Engineer: The target is a diguanylate cyclase from Archangiaceae, possibly one domain of it: MSERAPQVCPRTGAYLRPHFEELLARAVSDAHQARLPLTVLWVDVDETQEGNDAHGREAMDGALSALVDELAAELDGRGPIGRTEGDAFAALLYAVTPDMGERLAERMRRRFAARRFGPEPAGFHLTVSVGVAALRPQEPYGNLLDAAEAACLQAKQAGRDRVVRR

The starting design is a 79-residue minibinder: SLKEKIKEAIKEKEEEGNEKAVEILKTVLWLLDLFGEDVDEEEIEKELDELLERLEEFVEKNGDDDDDDEEEEKKKKKK

Predicted starting complex, target first:
């Protein structure tokens, strides 16, 4: 009824989870009607507690903001990015097949791992674990999002710094 | 080339006013630019053809959202 401004995380610019889920639900409905592919990435920064201990919370918050900027740049602005949990983000990729979603996630993972964070000249490196899930027939948006999260957990359990596709 | 085929399809869908098809084709072109030498162009062309067929079915089935009541009102006011 009344229109509200999009709710975003002020530190990262990513959509807050409820708004991201609204966008995802709409995209899932459209994809079912059109029978088009839809892929979700779940991206979790590895070892954030260790990073906080080593570099401080402000440096890690800055790194999370840079992650969102890097994700947006890697996606060429094509997918909404949501902050789903403290150090976890999701991206919604409309019309992206599972094979292409996995390839895109791997490219982003490699580029992020090579990126230097923090102040010059020292800086530090971070890695991400990525879960990839493509929409299945008649699948609700919540199951899709949960599947991407579960795949990310599998990536972390397998040793982190990797992509797992459901 | 596959990229030229996609660019021509984009022009056709723009002339038809099919904004969803344009968005999808631009996404495919973008992915092809990103992964050029690392992709099987024959596989991508097959997937593209299948996507386009499904998109045509979707538009025909649900109609065009450009159907505006304001256009109907102008016809009704013609006297």
């Amino acid at each position: 009824m009344s229109e509200r401004a999009p709710q975003v995380c002020p530190r990262t610019g990513a959509y807050l989870r409820p708004h991201f889920e609204e966008l995802l639900a709409r995209a899932v409905s459209d994809a079912h009607q059109a029978r088009l592919p839809l892929t979700v990435l779940w991206v979790d920064v590895d070892e954030t507690q260790e990073g906080n201990d080593a570099h401080g919370r402000e440096a890690m918050d800055g790194a999370l903001s840079a992650l969102v900027d890097e994700l947006a740049a890697e996606l060429d602005g094509r997918g909404p990015i949501g902050r789903t949990e403290g150090d976890a983000f999701a991206a919604l990729l409309y019309a992206v097949t599972p094979d292409m979603g996995e390839r895109l996630a791997e490219r982003m993972r490699r580029r992020f791992a090579a990126r230097r964070f923090g102040p010059e000249p020292a800086g530090f490196h971070l890695t991400v674990s990525v879960g990839v899930a493509a929409l299945r027939p008649q699948e609700p948006y919540g199951n899709l999002l949960d599947a991407a999260e579960a795949a990310c957990l599998q990536a972390k359990q397998a040793g982190r710094d990797r992509v797992v596709r459901r | 080339s596959l990229k030229e085929k996609i660019k021509e399809a984009i022009k056709e869908k723009e002339e038809e006013g099919n904004e969803k098809a344009v968005e999808i084709l631009k996404t495919v072109l973008w992915l092809l630019d990103l992964f050029g030498e690392d992709v099987d162009e024959e596989e991508i062309e097959k997937e593209l053809d299948e996507l386009l067929e499904r998109l045509e079915e979707f538009v025909e089935k649900n109609g065009d959202d450009d159907d505006d009541d304001e256009e109907e009102e102008k016809k009704k006011k013609k006297k």

What does the site look like?

Analyst: It combines target helices, loops and a strand residue, Y94. The target offers nonpolar surface at A34, L36, P37, Y94, V96, M100 and L104, among charged residues such as R35, R78, D99, R103 and R107. All the structures and outcomes here are model predictions, untested by experiment. Each variant is compared with the parent, the best design so far.

Engineer: If the K20L+R54N+E71L variant were made, would it lose grip on the target?

Analyst: No, its predicted grip tightens, and it becomes the parent. The starting design has no reliable placement, but now binder L20 rests against target Y94, and N54 lies against target R35, hydrogen-bonding to its backbone and side chain. L71 makes no lasting contact. No single substitution can take the credit.

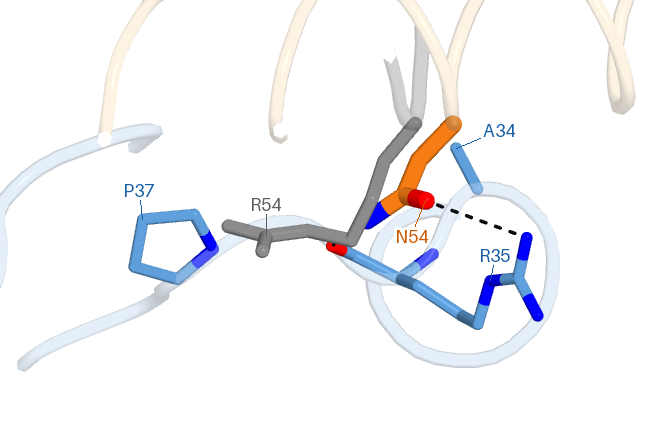
R54N near target A34, R35 and P37, with the old side chain gray, the new one orange and target residues blue. Throughout, dashed lines are the polar contacts of just the one model drawn; a bond that most other predictions lack is treated as absent in the text.

Engineer: If we introduced F58I, should we expect the binder to improve?

Analyst: No, expect a decline. F58, in helix 3, covers target Q33 and A34, and with isoleucine the binder has no dependable pose. A branched side chain probably cannot replace the flat ring.

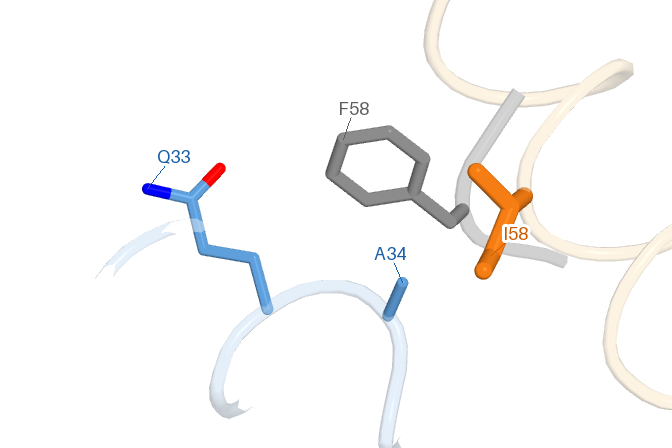
F58I laid onto the parent's pose, beside target Q33 and A34.

Engineer: True or false: relative to the parent, L51M would favor binding.

Analyst: True, by a large predicted margin, and it is carried forward. Like leucine, M51 in helix 3 meets target L36 and P37, so its flexible chain may simply fit better. The gain comes although binder L20 leaves target Y94 and binder E43 nears the like-charged target D99.

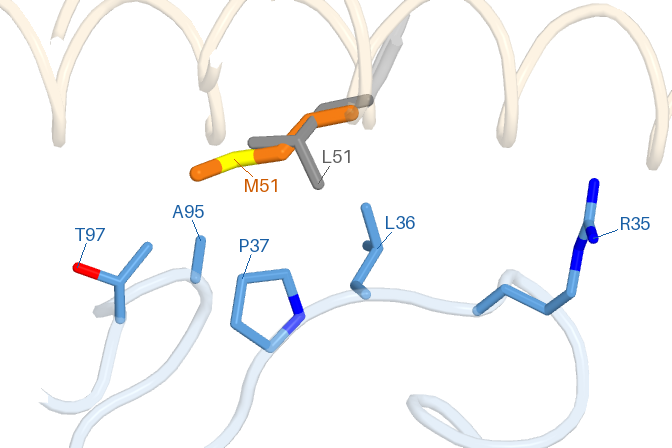
L51M with target R35, L36, P37, A95 and T97.

Engineer: Would L31R loosen the binder's hold?

Analyst: Yes, the modelled hold loosens greatly. L31, in helix 2, contacts target M100 and L104. Arginine keeps only M100, and binder V39 loses its own contact there. A charge seems ill suited to this greasy patch.

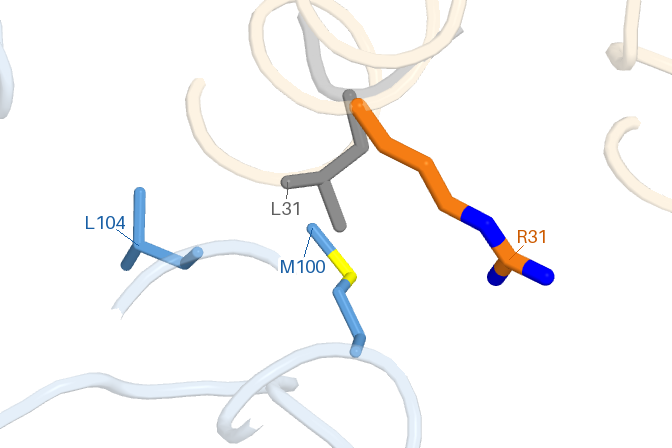
L31R with target M100 and L104.

Engineer: Should we expect an improvement from T27V+V39M+N54R?

Analyst: No, expect a steep decline. R54 keeps the hydrogen bond to target R35's backbone but loses the one to its side chain, and pairs two positive charges. V27, like threonine, only grazes the target, M39 still meets target M100, and binder M51 loses target L36. The blame cannot be apportioned.

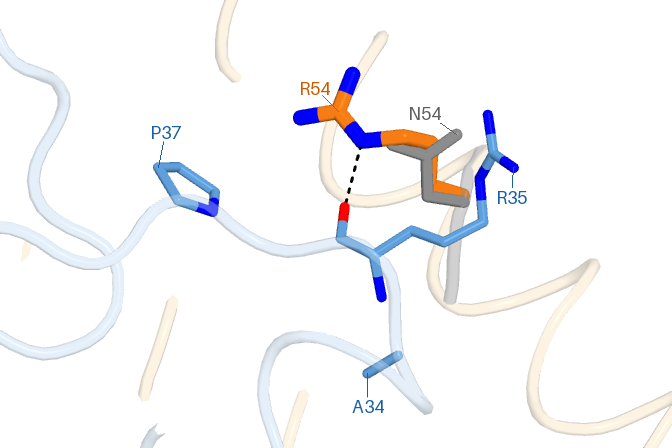
N54R with target A34, R35 and P37.

Engineer: True or false: D38S would favor binding.

Analyst: False; predicted binding is essentially unaffected, so the parent stays. This loop residue keeps its backbone hydrogen bond to target R103. Serine adds a side-chain bond to it, perhaps offset by binder L34 losing target R107.

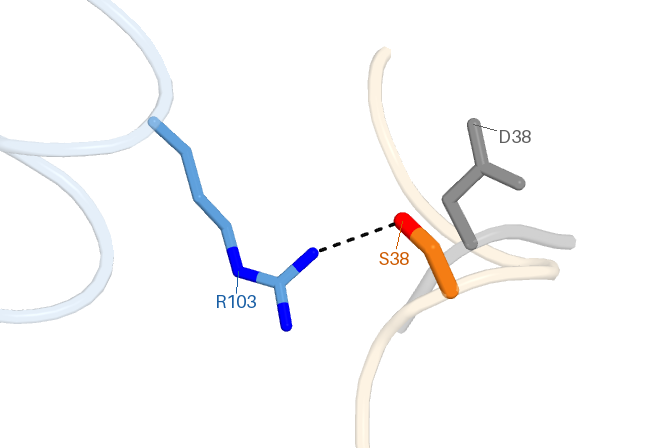
D38S with target R103.

Engineer: If the L34F variant were made, would it lose grip?

Analyst: Yes, the computed loss is large. L34, in helix 2, touches target R107, while phenylalanine also reaches target E74 and L104 and adds a backbone hydrogen bond to R107. However, binder L31 loses target L104 and binder V39 loses target M100. The ring may displace more valuable packing.

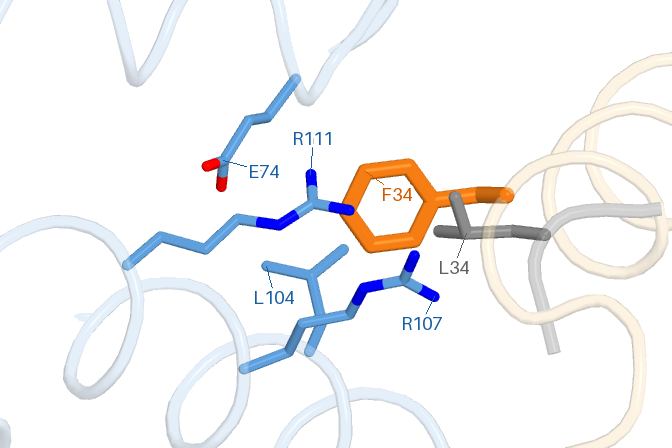
L34F with target E74, L104, R107 and R111.

Engineer: With I24R, should the binder improve?

Analyst: No, expect a sharp decline. I24, in helix 2, sits against target L36, and the arginine variant cannot be placed reliably. Burying a charge against leucine is the likely cost.

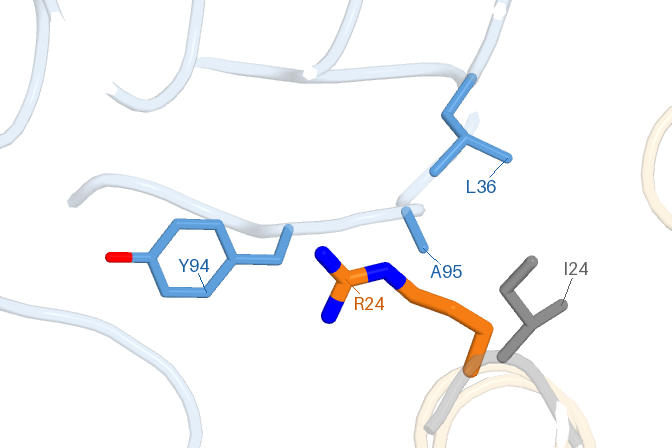
I24R with target L36, Y94 and A95.

Engineer: True or false: V39F+E47H+N54W would favor binding.

Analyst: False; it is predicted to disfavor binding strongly. In the parent, V39 touches target M100, E47 lies near the like-charged target D99, and N54 bonds to target R35. The variant has no settled pose. Added bulk or the loss of asparagine's bonds could be responsible.

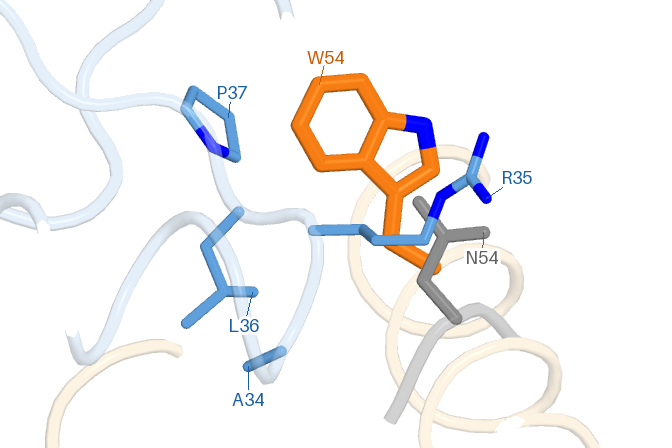
N54W with target A34, R35, L36 and P37.

Engineer: Would E23F cost the binder some grip?

Analyst: No, its predicted grip tightens, making this the new parent. E23, in helix 2, has no stable contact, whereas phenylalanine lies against target Y94, plausibly a favorable pairing of aromatic rings. Binder L34 loses target R107, apparently an affordable loss.

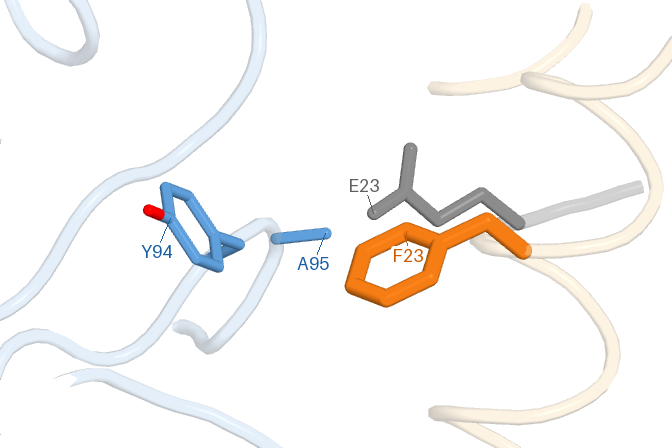
E23F with target Y94 and A95.

Engineer: If we introduced K61R, should we expect improvement?

Analyst: No, expect no meaningful change. K61, in helix 3, has no lasting partner. Arginine hydrogen-bonds to the backbone of target Q33 but approaches the positive target R35, and the effects may cancel. Lysine stays.

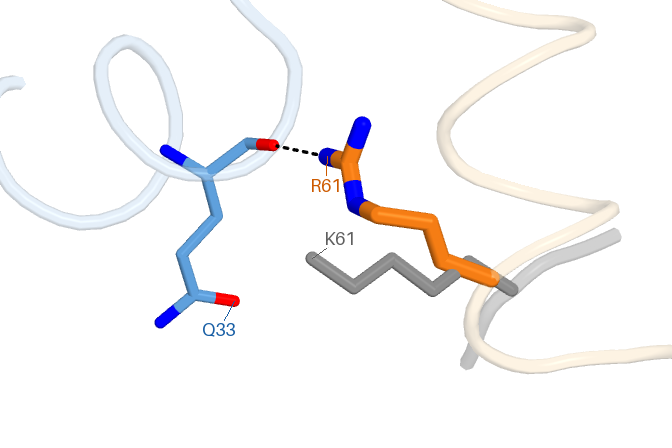
K61R with target Q33.

Engineer: True or false: K74M would favor binding over the parent.

Analyst: False; modelled binding is about the same, and the substitution is not kept. K74, in helix 4, has no persistent contact, while methionine reaches target Y94. That extra contact seems to add little.

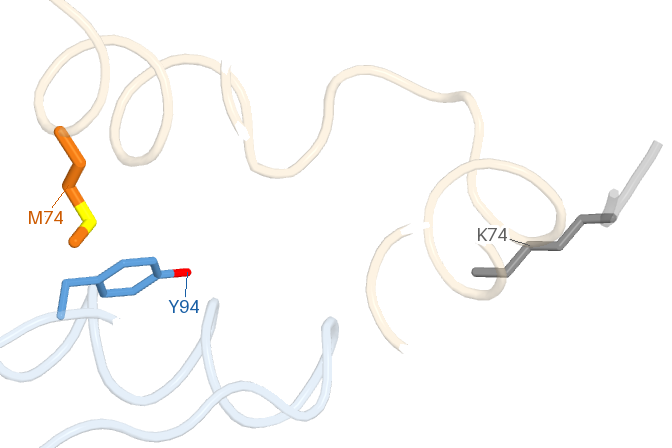
K74M beside target Y94, with the parent laid onto the new pose.

Engineer: Would the F23Y+D38A+F58W variant lose grip?

Analyst: Yes, its grip is predicted to loosen. Y23 still meets target Y94, A38 keeps the backbone bond to target R103, and W58 stays on target Q33 and A34, adding a hydrogen bond to Q33's backbone. These contacts do not explain the decline.

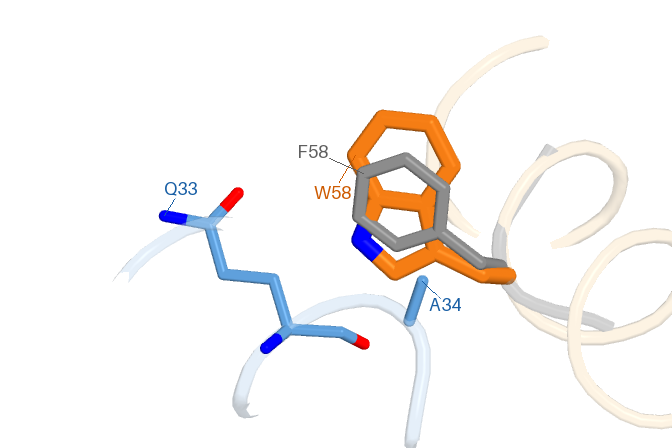
F58W with target Q33 and A34.

Engineer: Should we expect F58K to improve the binder?

Analyst: No, expect a large decline. Lysine still lies along target Q33 and A34, but a thin, charged chain presumably covers them less well than a broad, nonpolar ring.

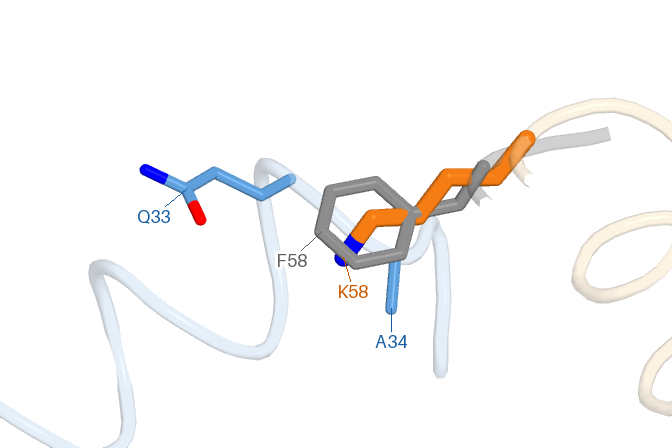
F58K with target Q33 and A34.

Engineer: True or false: L31W+F35W+F58W would favor binding.

Analyst: False; predicted binding suffers greatly. W31 keeps target M100 but trades L104 for V96. Binder F35 spans target M100, R103, L104 and R107, whereas W35 retains only the arginines. W58 again adds a bond to target Q33's backbone. Tryptophans may be too bulky around target L104, though none is tried alone.

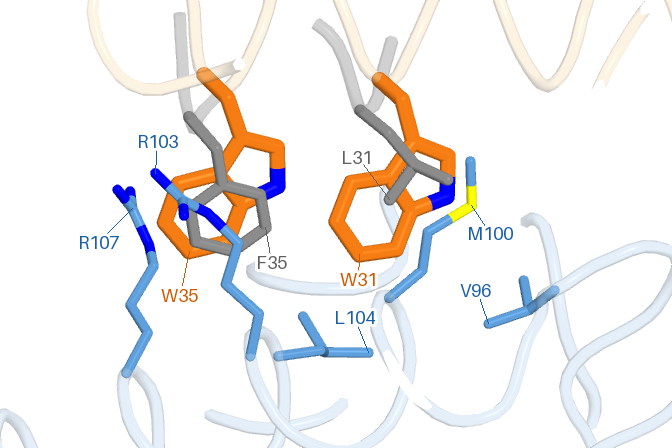
F35W and L31W with target V96, M100, R103, L104 and R107.

Engineer: If K76T were made, would the grip weaken?

Analyst: No, the computed grip stays about the same, and the parent is retained. Neither lysine nor threonine at this helix 4 position engages the target steadily.

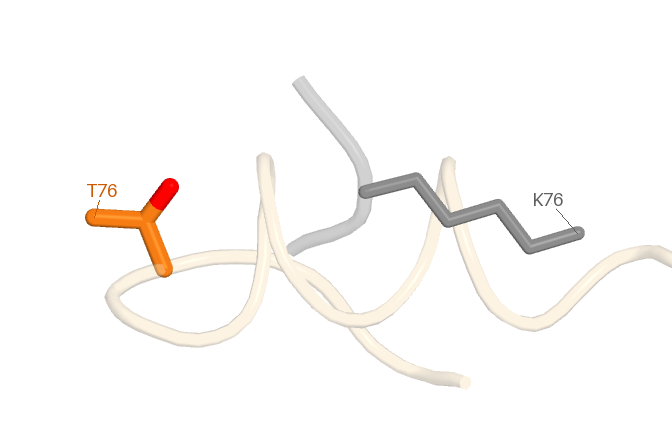
K76T, with the parent laid onto the new pose and no target residue close enough to draw.

Engineer: If we introduced K26E+K61R+K74M, should we expect a better binder?

Analyst: No, expect little change, so the parent stands. The pose shifts, yet E26 only brushes target R78, as lysine does. R61 sits near the like-charged target R35 without its earlier hydrogen bond, and M74 has no regular partner this time.

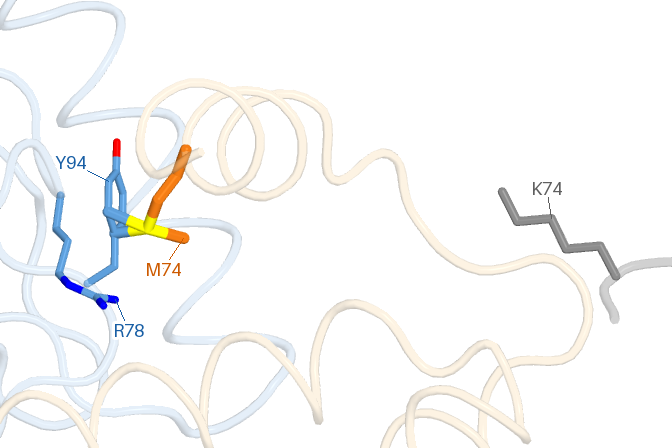
K74M with target R78 and Y94, the parent laid onto the new pose.

Engineer: True or false: relative to the parent, F35A would favor binding.

Analyst: False; it heavily disfavors predicted binding. The ring in helix 2 contacts target M100, R103, L104 and R107, while alanine merely skims R103. Binder L31 swaps target L104 for V96, and binder V39 loses target M100, suggesting that the ring also keeps its neighbors seated.

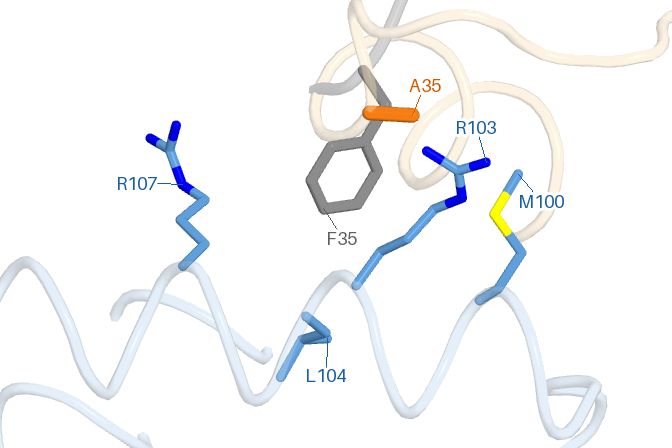
F35A with target M100, R103, L104 and R107.

Engineer: Which design comes out best overall?

Analyst: The one carrying K20L+E23F+L51M+R54N+E71L, which has a confidently modelled interface and is predicted to be far better than the start: SLKEKIKEAIKEKEEEGNELAVFILKTVLWLLDLFGEDVDEEEIEKELDEMLENLEEFVEKNGDDDDDDELEEKKKKKK

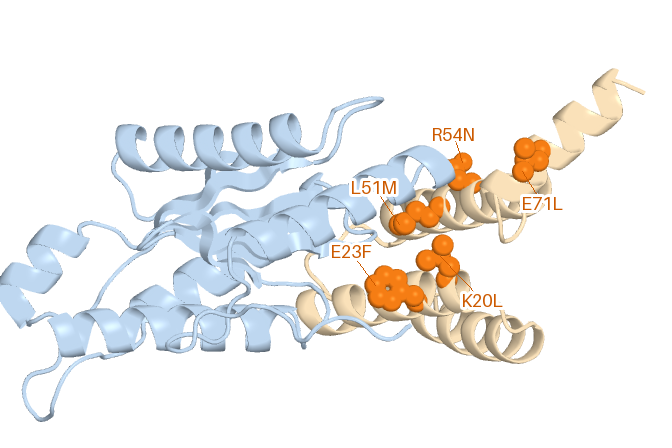
The final complex, with the target pale blue, the binder pale orange and side chains that differ from the start as orange spheres.

Engineer: What does this target want from a binder?

Analyst: The predictions favor well-fitted nonpolar side chains along helices 2 and 3. Binder L31 and F35 cover target M100 and L104, with binder V39 and I44 also on M100. Binder W30, never varied, lies against target L75, D76, R78 and L104. Binder I24 and a flexible M51 meet target L36, while phenylalanine is favored at binder 23 for target Y94 and at 58 for target Q33 and A34.

Polar contacts complete the modelled interface. Target R35 takes hydrogen bonds from binder N54 and a salt bridge from binder E57, and the backbone of binder D38 bonds to target R103.

The predictions disfavor positive charge at binder 24, 31 or 58, replacing the rings at 35 or 58 with smaller side chains, and enlarging 34 to phenylalanine. They also offer little reward for extra contacts at 38, 61 or 74, so preserving the central packing comes first.